# Shaping a nanobody against a DUF6508 protein

The nanobody covers a mostly helical surface of its target, a DUF6508 domain-containing protein from Paenibacillaceae. Here, acidic and polar side chains lie among aromatic and aliphatic ones. All structures and outcomes below come from computational prediction, and none has been checked by experiment.

Target sequence: MKKYERLYEFIPYFETVSEEEVIRWSGSKKDAAGTLTFSYPIYDQQVLDFIKICSSTDLLDYHYLETIKLYGVSMEEGQEDTIRCADQRLVAAILTYYVRQERFCDGLWAIAIKNKVFLHLLNRLLELENKDN

Starting nanobody: QVQLQESGGGLVQAGGSLRLSCAASGYIDSILYMGWYRQAPGKEREFVAAITKSGRTFYADSVKGRFTISRDNAKNTVYLQMNSLKPEDTAVYYCAATALGRRLETYWGQGTQVTVSS

A model of the two together, with the target as the first chain:
Amino acid sequence: MKKYERLYEFIPYFETVSEEEVIRWSGSKKDAAGTLTFSYPIYDQQVLDFIKICSSTDLLDYHYLETIKLYGVSMEEGQEDTIRCADQRLVAAILTYYVRQERFCDGLWAIAIKNKVFLHLLNRLLELENKDN
Amino acid sequence: QVQLQESGGGLVQAGGSLRLSCAASGYIDSILYMGWYRQAPGKEREFVAAITKSGRTFYADSVKGRFTISRDNAKNTVYLQMNSLKPEDTAVYYCAATALGRRLETYWGQGTQVTVSS
């Protein structure tokens, strides 16, 4: 049994989900006080469950910005090649970046799913756990 | 190391129902999730539904609300209840089990034909 088995159970979701299923956007409207509210993302429940499970593990690196900087990784580009060769510390930092940075960037989780970042991270984490066996 | 035995396919009228079964045997403790894929003639195999070890389920958009995947842990058997069947559901349905060993490995059944007539 692998330590992060609960996370790997999402691999079939990330392999198969369409962009339209992941996210939809609530439209702007006035609230009861007459204040105009902005659009916000409404995520598929599977996405919310994945994020919650990530946050309940010991995997997350809450110093992820410093770790990413130490490794010299750019978050402005695709990370597939970086993830392919990452150790667990870097996998954890990149995962934590996407999990936590949604609060500053609505829709970031959908971008991570579209670009297969979560899928690549889970596959790499599994590879690393198998080497420890 | 994992053997899959499928059953329940057949011919049915549009709007009808079928229930597919897939019994797993062999080294089943390592199975992370089981599911169903389908392949119509001339098309690529496509995902239909999956159920994980913890009971979490996933469905393709085209089958949501009509198909239900479930598992009987005592029998190591996964079921696909297919309701409101349409001619476009016609395909060979394959059971798949993905096991967590040294790497992620997927084992396939031989397939069962589902034909939906209009």

Residues are numbered sequentially along each chain, without an antibody numbering scheme. Among the nanobody's binding loops, CDR1 lies against target E5, Y8, E9 and P12. CDR2 follows the same stretch and reaches target Q46 and D49, while CDR3 meets target K2, I11, L126 and N130. The framework touches target T16 and E21. Each mutant is built from, and compared with, the best design so far.

## Mutant 1

The mutations are R to N at position 56 and L to I at position 104. Binder R56 packs against target F10, hydrogen-bonds to Q46 and forms a salt bridge with D49, while binder L104 touches target I11 and L126.

The mutant ranks far worse and is discarded. No reliable binding geometry emerges, but asparagine, being short and neutral, probably cannot replace arginine's interactions.

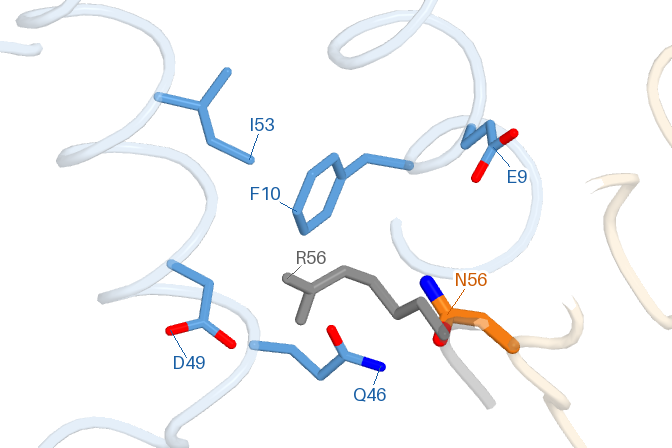
R to N at position 56, with the old side chain gray, the new one orange, and target residues including F10, Q46 and D49 blue. Each close-up shows one of several predicted models, with close polar atoms joined by dashes; only those that persist from model to model count as bonds in the text.

## Mutant 2

This mutant combines K to T at position 53, R to K at position 56 and G to Q at position 101. The original residues contact target E5, D49 and N130, respectively.

It is expected to be a much weaker binder, and its placement is uncertain. Keeping a positive charge at position 56 is not enough in this combination.

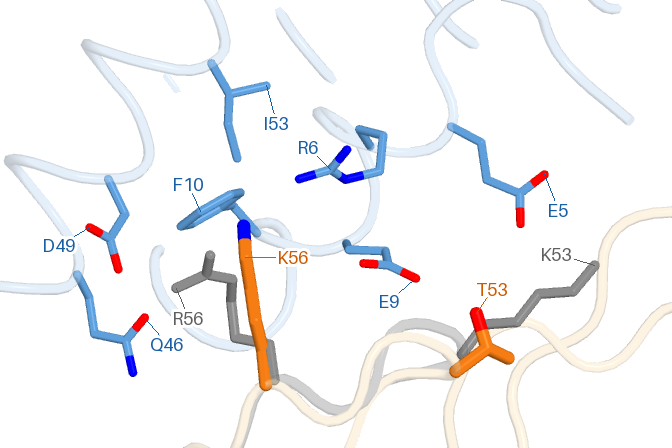
R to K at position 56 and K to T at position 53, overlaid on the earlier pose near target E5, E9 and D49.

## Mutant 3

CDR3 receives L to I at position 100 and R to P at position 102. The leucine touches target K2 and L126, and the arginine's backbone hydrogen-bonds to target N130.

The pair is computed to be favorable and is carried forward. The isoleucine touches target K2, and the proline keeps the backbone bond. No added contact explains the gain, though proline may stiffen the loop in a suitable shape.

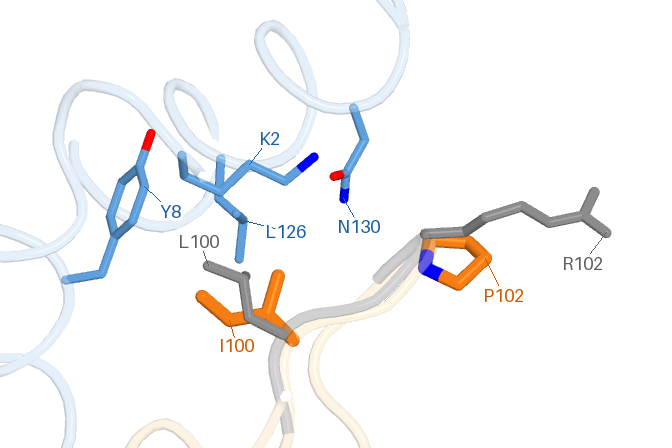
L to I at position 100 and R to P at position 102, with target K2, Y8, L126 and N130.

## Mutant 4

Next come Y to G at position 33 and R to W at position 56. The tyrosine rests on target P12, and the arginine engages target F10, Q46 and D49.

These mutations are expected to reduce affinity sharply. The complex cannot be modelled confidently, but losing both the ring at position 33 and the charge at position 56 is a plausible cause.

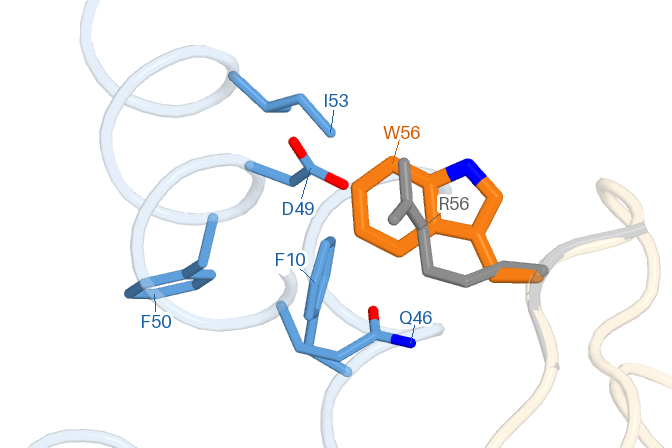
R to W at position 56, overlaid on the earlier pose near target F10, Q46 and D49.

## Mutant 5

CDR2 takes T to V at position 52, K to R at position 53 and Y to I at position 59. The threonine hydrogen-bonds to target E9, the lysine pairs with target E5, and the tyrosine grazes target E21.

The mutant ranks better and becomes the best design so far. Valine packs against target E9, arginine adds packing to the salt bridge with target E5, and isoleucine makes no lasting contact. Binder Y33 gains a hydrogen bond to target E15. The gains may outweigh the losses, which include binder K64's salt bridge with target E21.

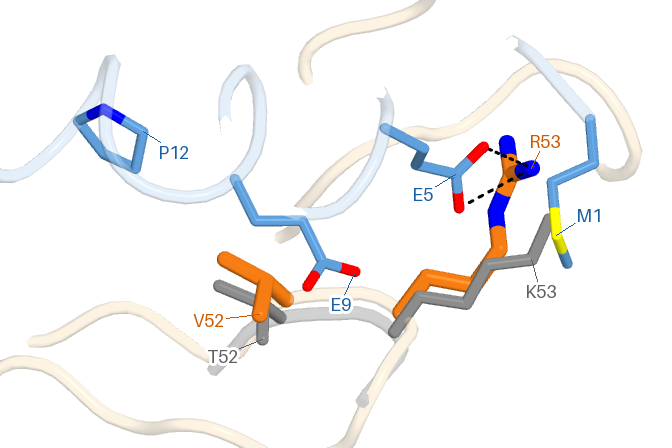
K to R at position 53 and T to V at position 52, with target E5, E9 and P12.

## Mutant 6

Here F to W at position 58 accompanies L to P at position 104. The phenylalanine sits against target F10, P12, Y13 and Q46, and the leucine against target I11 and L126.

The combination is expected to hurt badly. Tryptophan keeps the packing and hydrogen-bonds to the backbone of target E9, but binder L32, R53 and R56 lose contacts. Proline trades target I11 for E127. The larger ring may displace CDR2, and proline may cover the hydrophobic surface poorly.

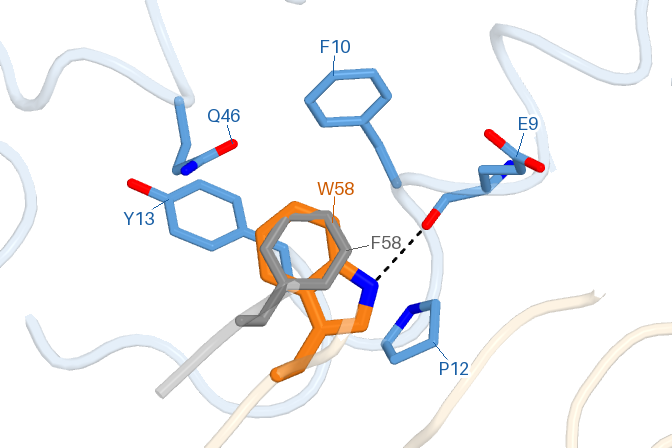
F to W at position 58, with target E9, F10, P12, Y13 and Q46.

## Mutant 7

The mutations are F to Q at position 58 and G to Q at position 101. They replace the ring beside target F10, P12 and Y13 and a glycine whose backbone bonds to target N130.

This design is expected to be a weaker binder. Binder Q58 touches target Y13 and hydrogen-bonds to Q46 but leaves F10 and P12. Binder Q101 exchanges target N130 for K2, and binder R56 loses its salt bridge. The new polar contacts apparently do not compensate.

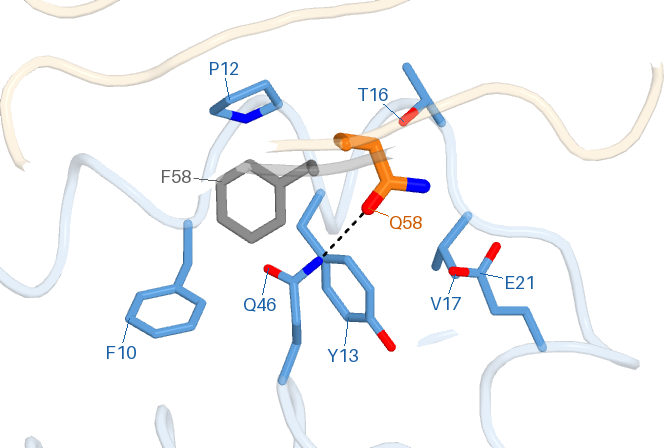
F to Q at position 58, with target F10, P12, Y13 and Q46.

## Mutant 8

Y to F at position 33 is paired with P to G at position 102. The tyrosine touches target P12 and hydrogen-bonds to E15, while the proline's backbone bonds to target N130.

The result is computed to be strongly unfavorable, with no dependable pose. Phenylalanine lacks the hydroxyl suited to target E15, and glycine may loosen CDR3.

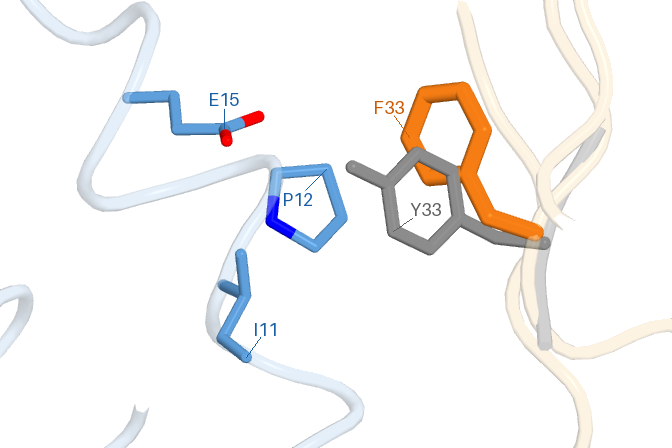
Y to F at position 33, overlaid on the earlier pose near target I11, P12 and E15.

## Mutant 9

This mutant carries Y to F at position 33, R to N at position 56 and I to L at position 100. The tyrosine bonds to target E15, the arginine to target Q46 and D49, and the isoleucine now touches target K2 and L126.

It ranks far worse and cannot be placed reliably. Removing the hydroxyl and the charge could both contribute, but their effects cannot be separated.

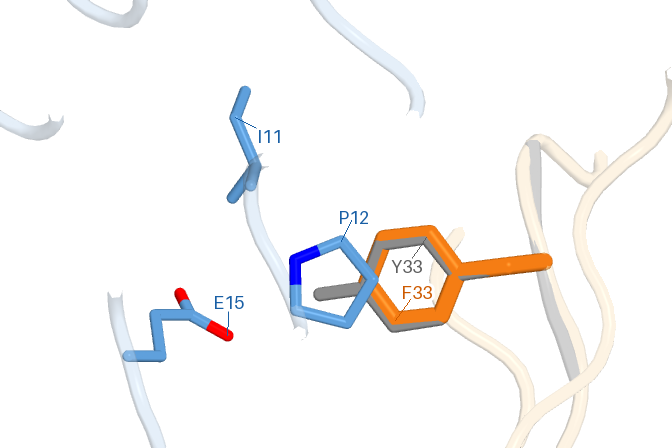
Y to F at position 33, superimposed on the earlier pose beside target I11, P12 and E15.

## Mutant 10

I to T at position 28 joins two reversions, V to T at position 52 and R to K at position 53. The isoleucine has no stable contact, the valine touches target E9, and the arginine engages target E5 and E9.

Together they are expected to reduce affinity. Lysine keeps the salt bridge to target E5 without the packing, and binder Y33 loses its bond to target E15. This mirrors mutant 5, suggesting that binder V52 and R53 are useful as a pair.

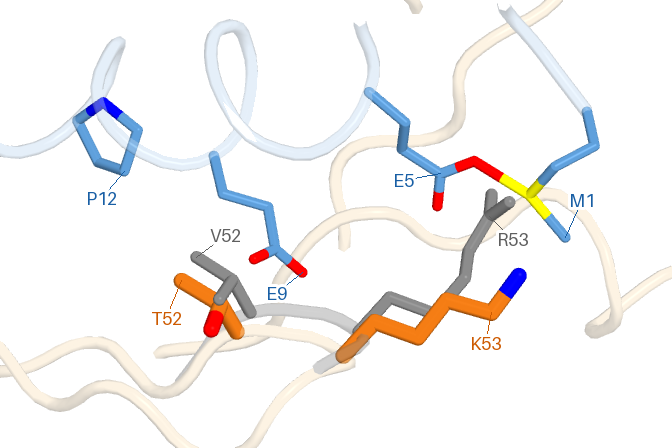
R to K at position 53 and V to T at position 52, with target E5, E9 and P12.

## Mutant 11

The mutations are S to G at position 54 and I to L at position 100. Serine hydrogen-bonds to target E9 through both backbone and side chain, and isoleucine spans target K2 and L126.

The mutant ranks worse. Glycine retains only the backbone bond, binder R53 loses its own bond to target E9, and leucine touches only target L126. A looser hold on the glutamate is one likely cost.

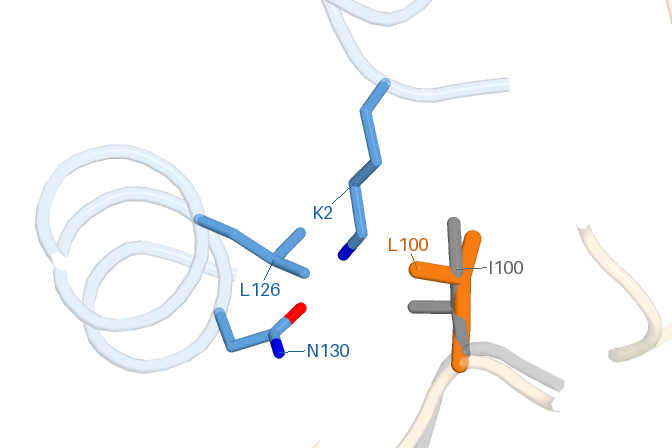
I to L at position 100, with target K2, L126 and N130.

## Mutant 12

R to N at position 53 and S to W at position 54 alter neighbors that both hydrogen-bond to target E9. The arginine also pairs with target E5.

A much weaker binder is expected, and the pose is unresolved. Asparagine cannot form the salt bridge, and tryptophan may be too bulky for the serine's place.

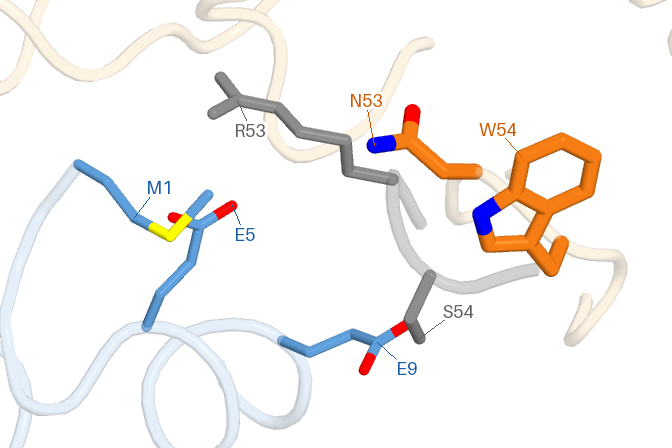
R to N at position 53 and S to W at position 54, with target M1, E5 and E9.

## Mutant 13

CDR3 takes A to L at position 99 and G to H at position 101. The alanine has no persistent contact, and the glycine's backbone bonds to target N130.

The mutations are expected to enhance affinity, and both are kept. Histidine hydrogen-bonds to target K2 and N130, while binder I100 gains packing against target Y8 and a backbone bond to target N130. These contacts may explain the gain, although the leucine, itself without a steady contact, could help shape the loop.

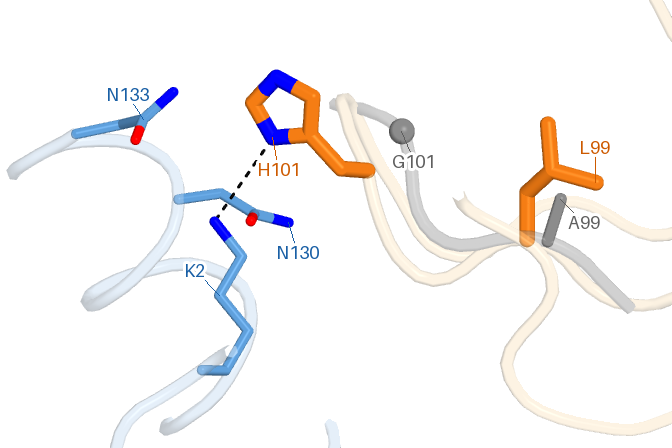
G to H at position 101 and A to L at position 99, with target K2, N130 and N133.

## Mutant 14

L to R at position 32 comes with V to L at position 52. Binder L32 lies against target E5 and Y8, and binder V52 against target E9.

The pair is computed to be highly unfavorable, leaving no trustworthy geometry. Despite the nearby acids, arginine may fit poorly where leucine packs, and a larger residue at position 52 may crowd target E9.

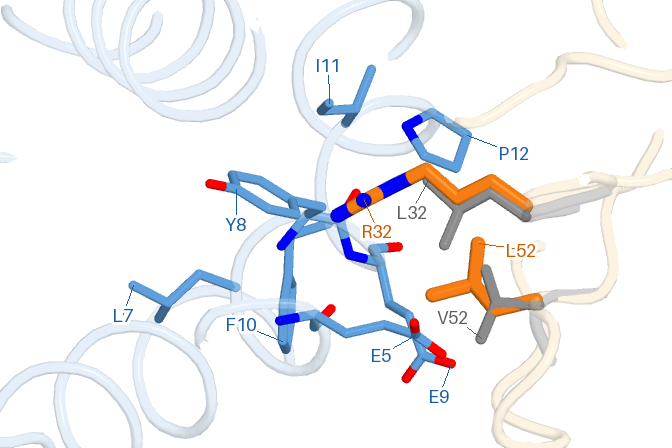
L to R at position 32 and V to L at position 52, overlaid on the earlier pose near target E5, Y8 and E9.

## Mutant 15

F to W at position 58 is now combined with L to A at position 104. The phenylalanine contacts target F10, P12, Y13 and Q46, and the leucine bridges target I11 and L126.

This mutant ranks far worse. Tryptophan again bonds to the backbone of target E9 while its CDR2 neighbors lose contacts, and alanine makes no steady contact. As in mutant 6, crowding at position 58, lost packing at position 104, or both may be responsible.

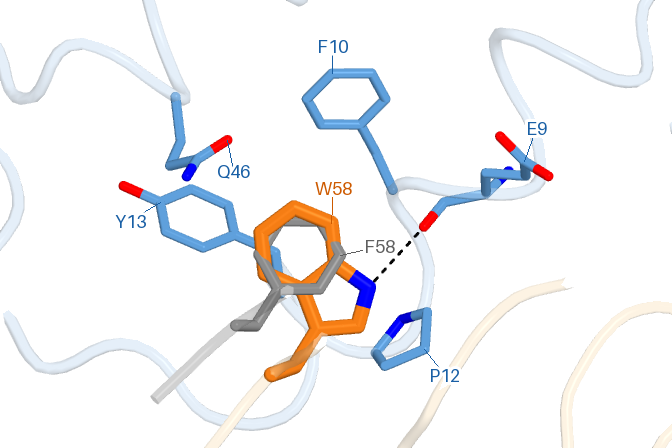
F to W at position 58, beside target E9, F10, P12, Y13 and Q46.

## Mutant 16

The mutations are F to L at position 58, I to T at position 100 and P to W at position 102. Phenylalanine covers the patch around target P12, isoleucine touches target K2, Y8 and L126, and proline's backbone bonds to target N130.

The set is expected to hurt greatly. Leucine loses target F10 and Q46, and threonine loses target K2 and Y8. Backbone bonds to target N130 survive, so reduced packing is a likely cause, along with hydrogen bonds lost by binder T57, D61 and H101.

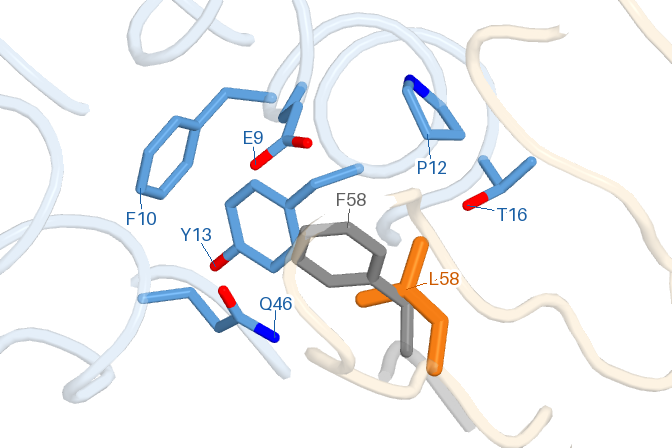
F to L at position 58, with target F10, P12, Y13 and Q46.

## Mutant 17

This mutant combines R to G at position 53, F to G at position 58 and P to W at position 102. The old residues engage target E5 and E9, the patch around target P12, and target N130, respectively.

It is expected to be a far weaker binder and has no convincing pose. The glycines remove a salt bridge and an aromatic ring, and probably make CDR2 more flexible.

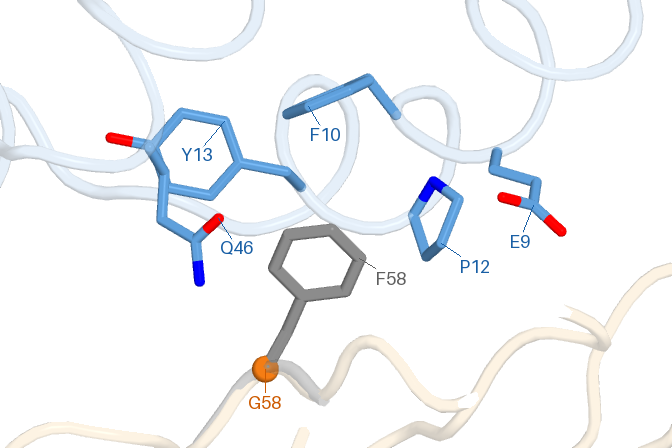
F to G at position 58, overlaid on the earlier pose near target F10, P12, Y13 and Q46.

## What this target wants from a binder

The best design overall is mutant 13, which ranks far better than the starting nanobody. It accumulates V52, R53, I59, L99, I100, H101 and P102, and its interface is predicted with confidence.

Final nanobody: QVQLQESGGGLVQAGGSLRLSCAASGYIDSILYMGWYRQAPGKEREFVAAIVRSGRTFIADSVKGRFTISRDNAKNTVYLQMNSLKPEDTAVYYCAATLIHPRLETYWGQGTQVTVSS

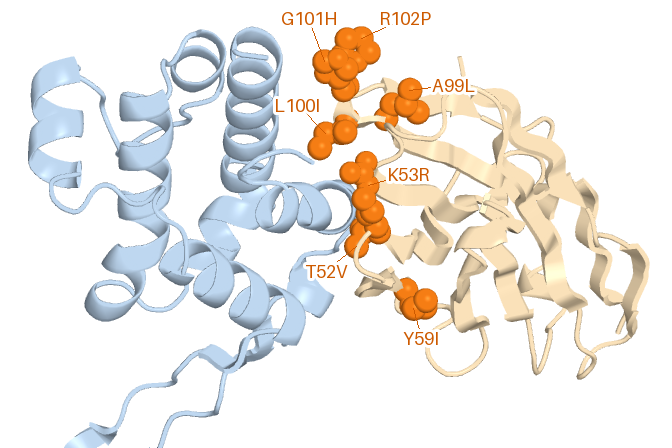
The whole final complex, with the target pale blue, the binder pale orange and side chains that differ from the start as orange spheres.

The predictions favor a binder that matches the target's acids with well-placed charges and hydroxyls. Binder R53 and R56 pair with target E5 and D49, while binder S54 and Y33 hydrogen-bond to target E9 and E15.

They also favor closely sized hydrophobic side chains: phenylalanine at position 58 against target F10, P12 and Y13, leucine at 32 against target Y8, valine at 52 beside target E9, and leucine at 104 across target I11 and L126. In CDR3, the preferred combination is isoleucine at 100 for packing, histidine at 101 for hydrogen bonds and proline at 102, all engaging target N130.

The predictions argue against replacing binder R56, resizing binder F58 or L104, removing the hydroxyls at positions 33 and 54, or adding bulk at 52 and 54. Because every mutant carries several mutations, these preferences are inferred from combinations, and the contribution of any single position remains uncertain.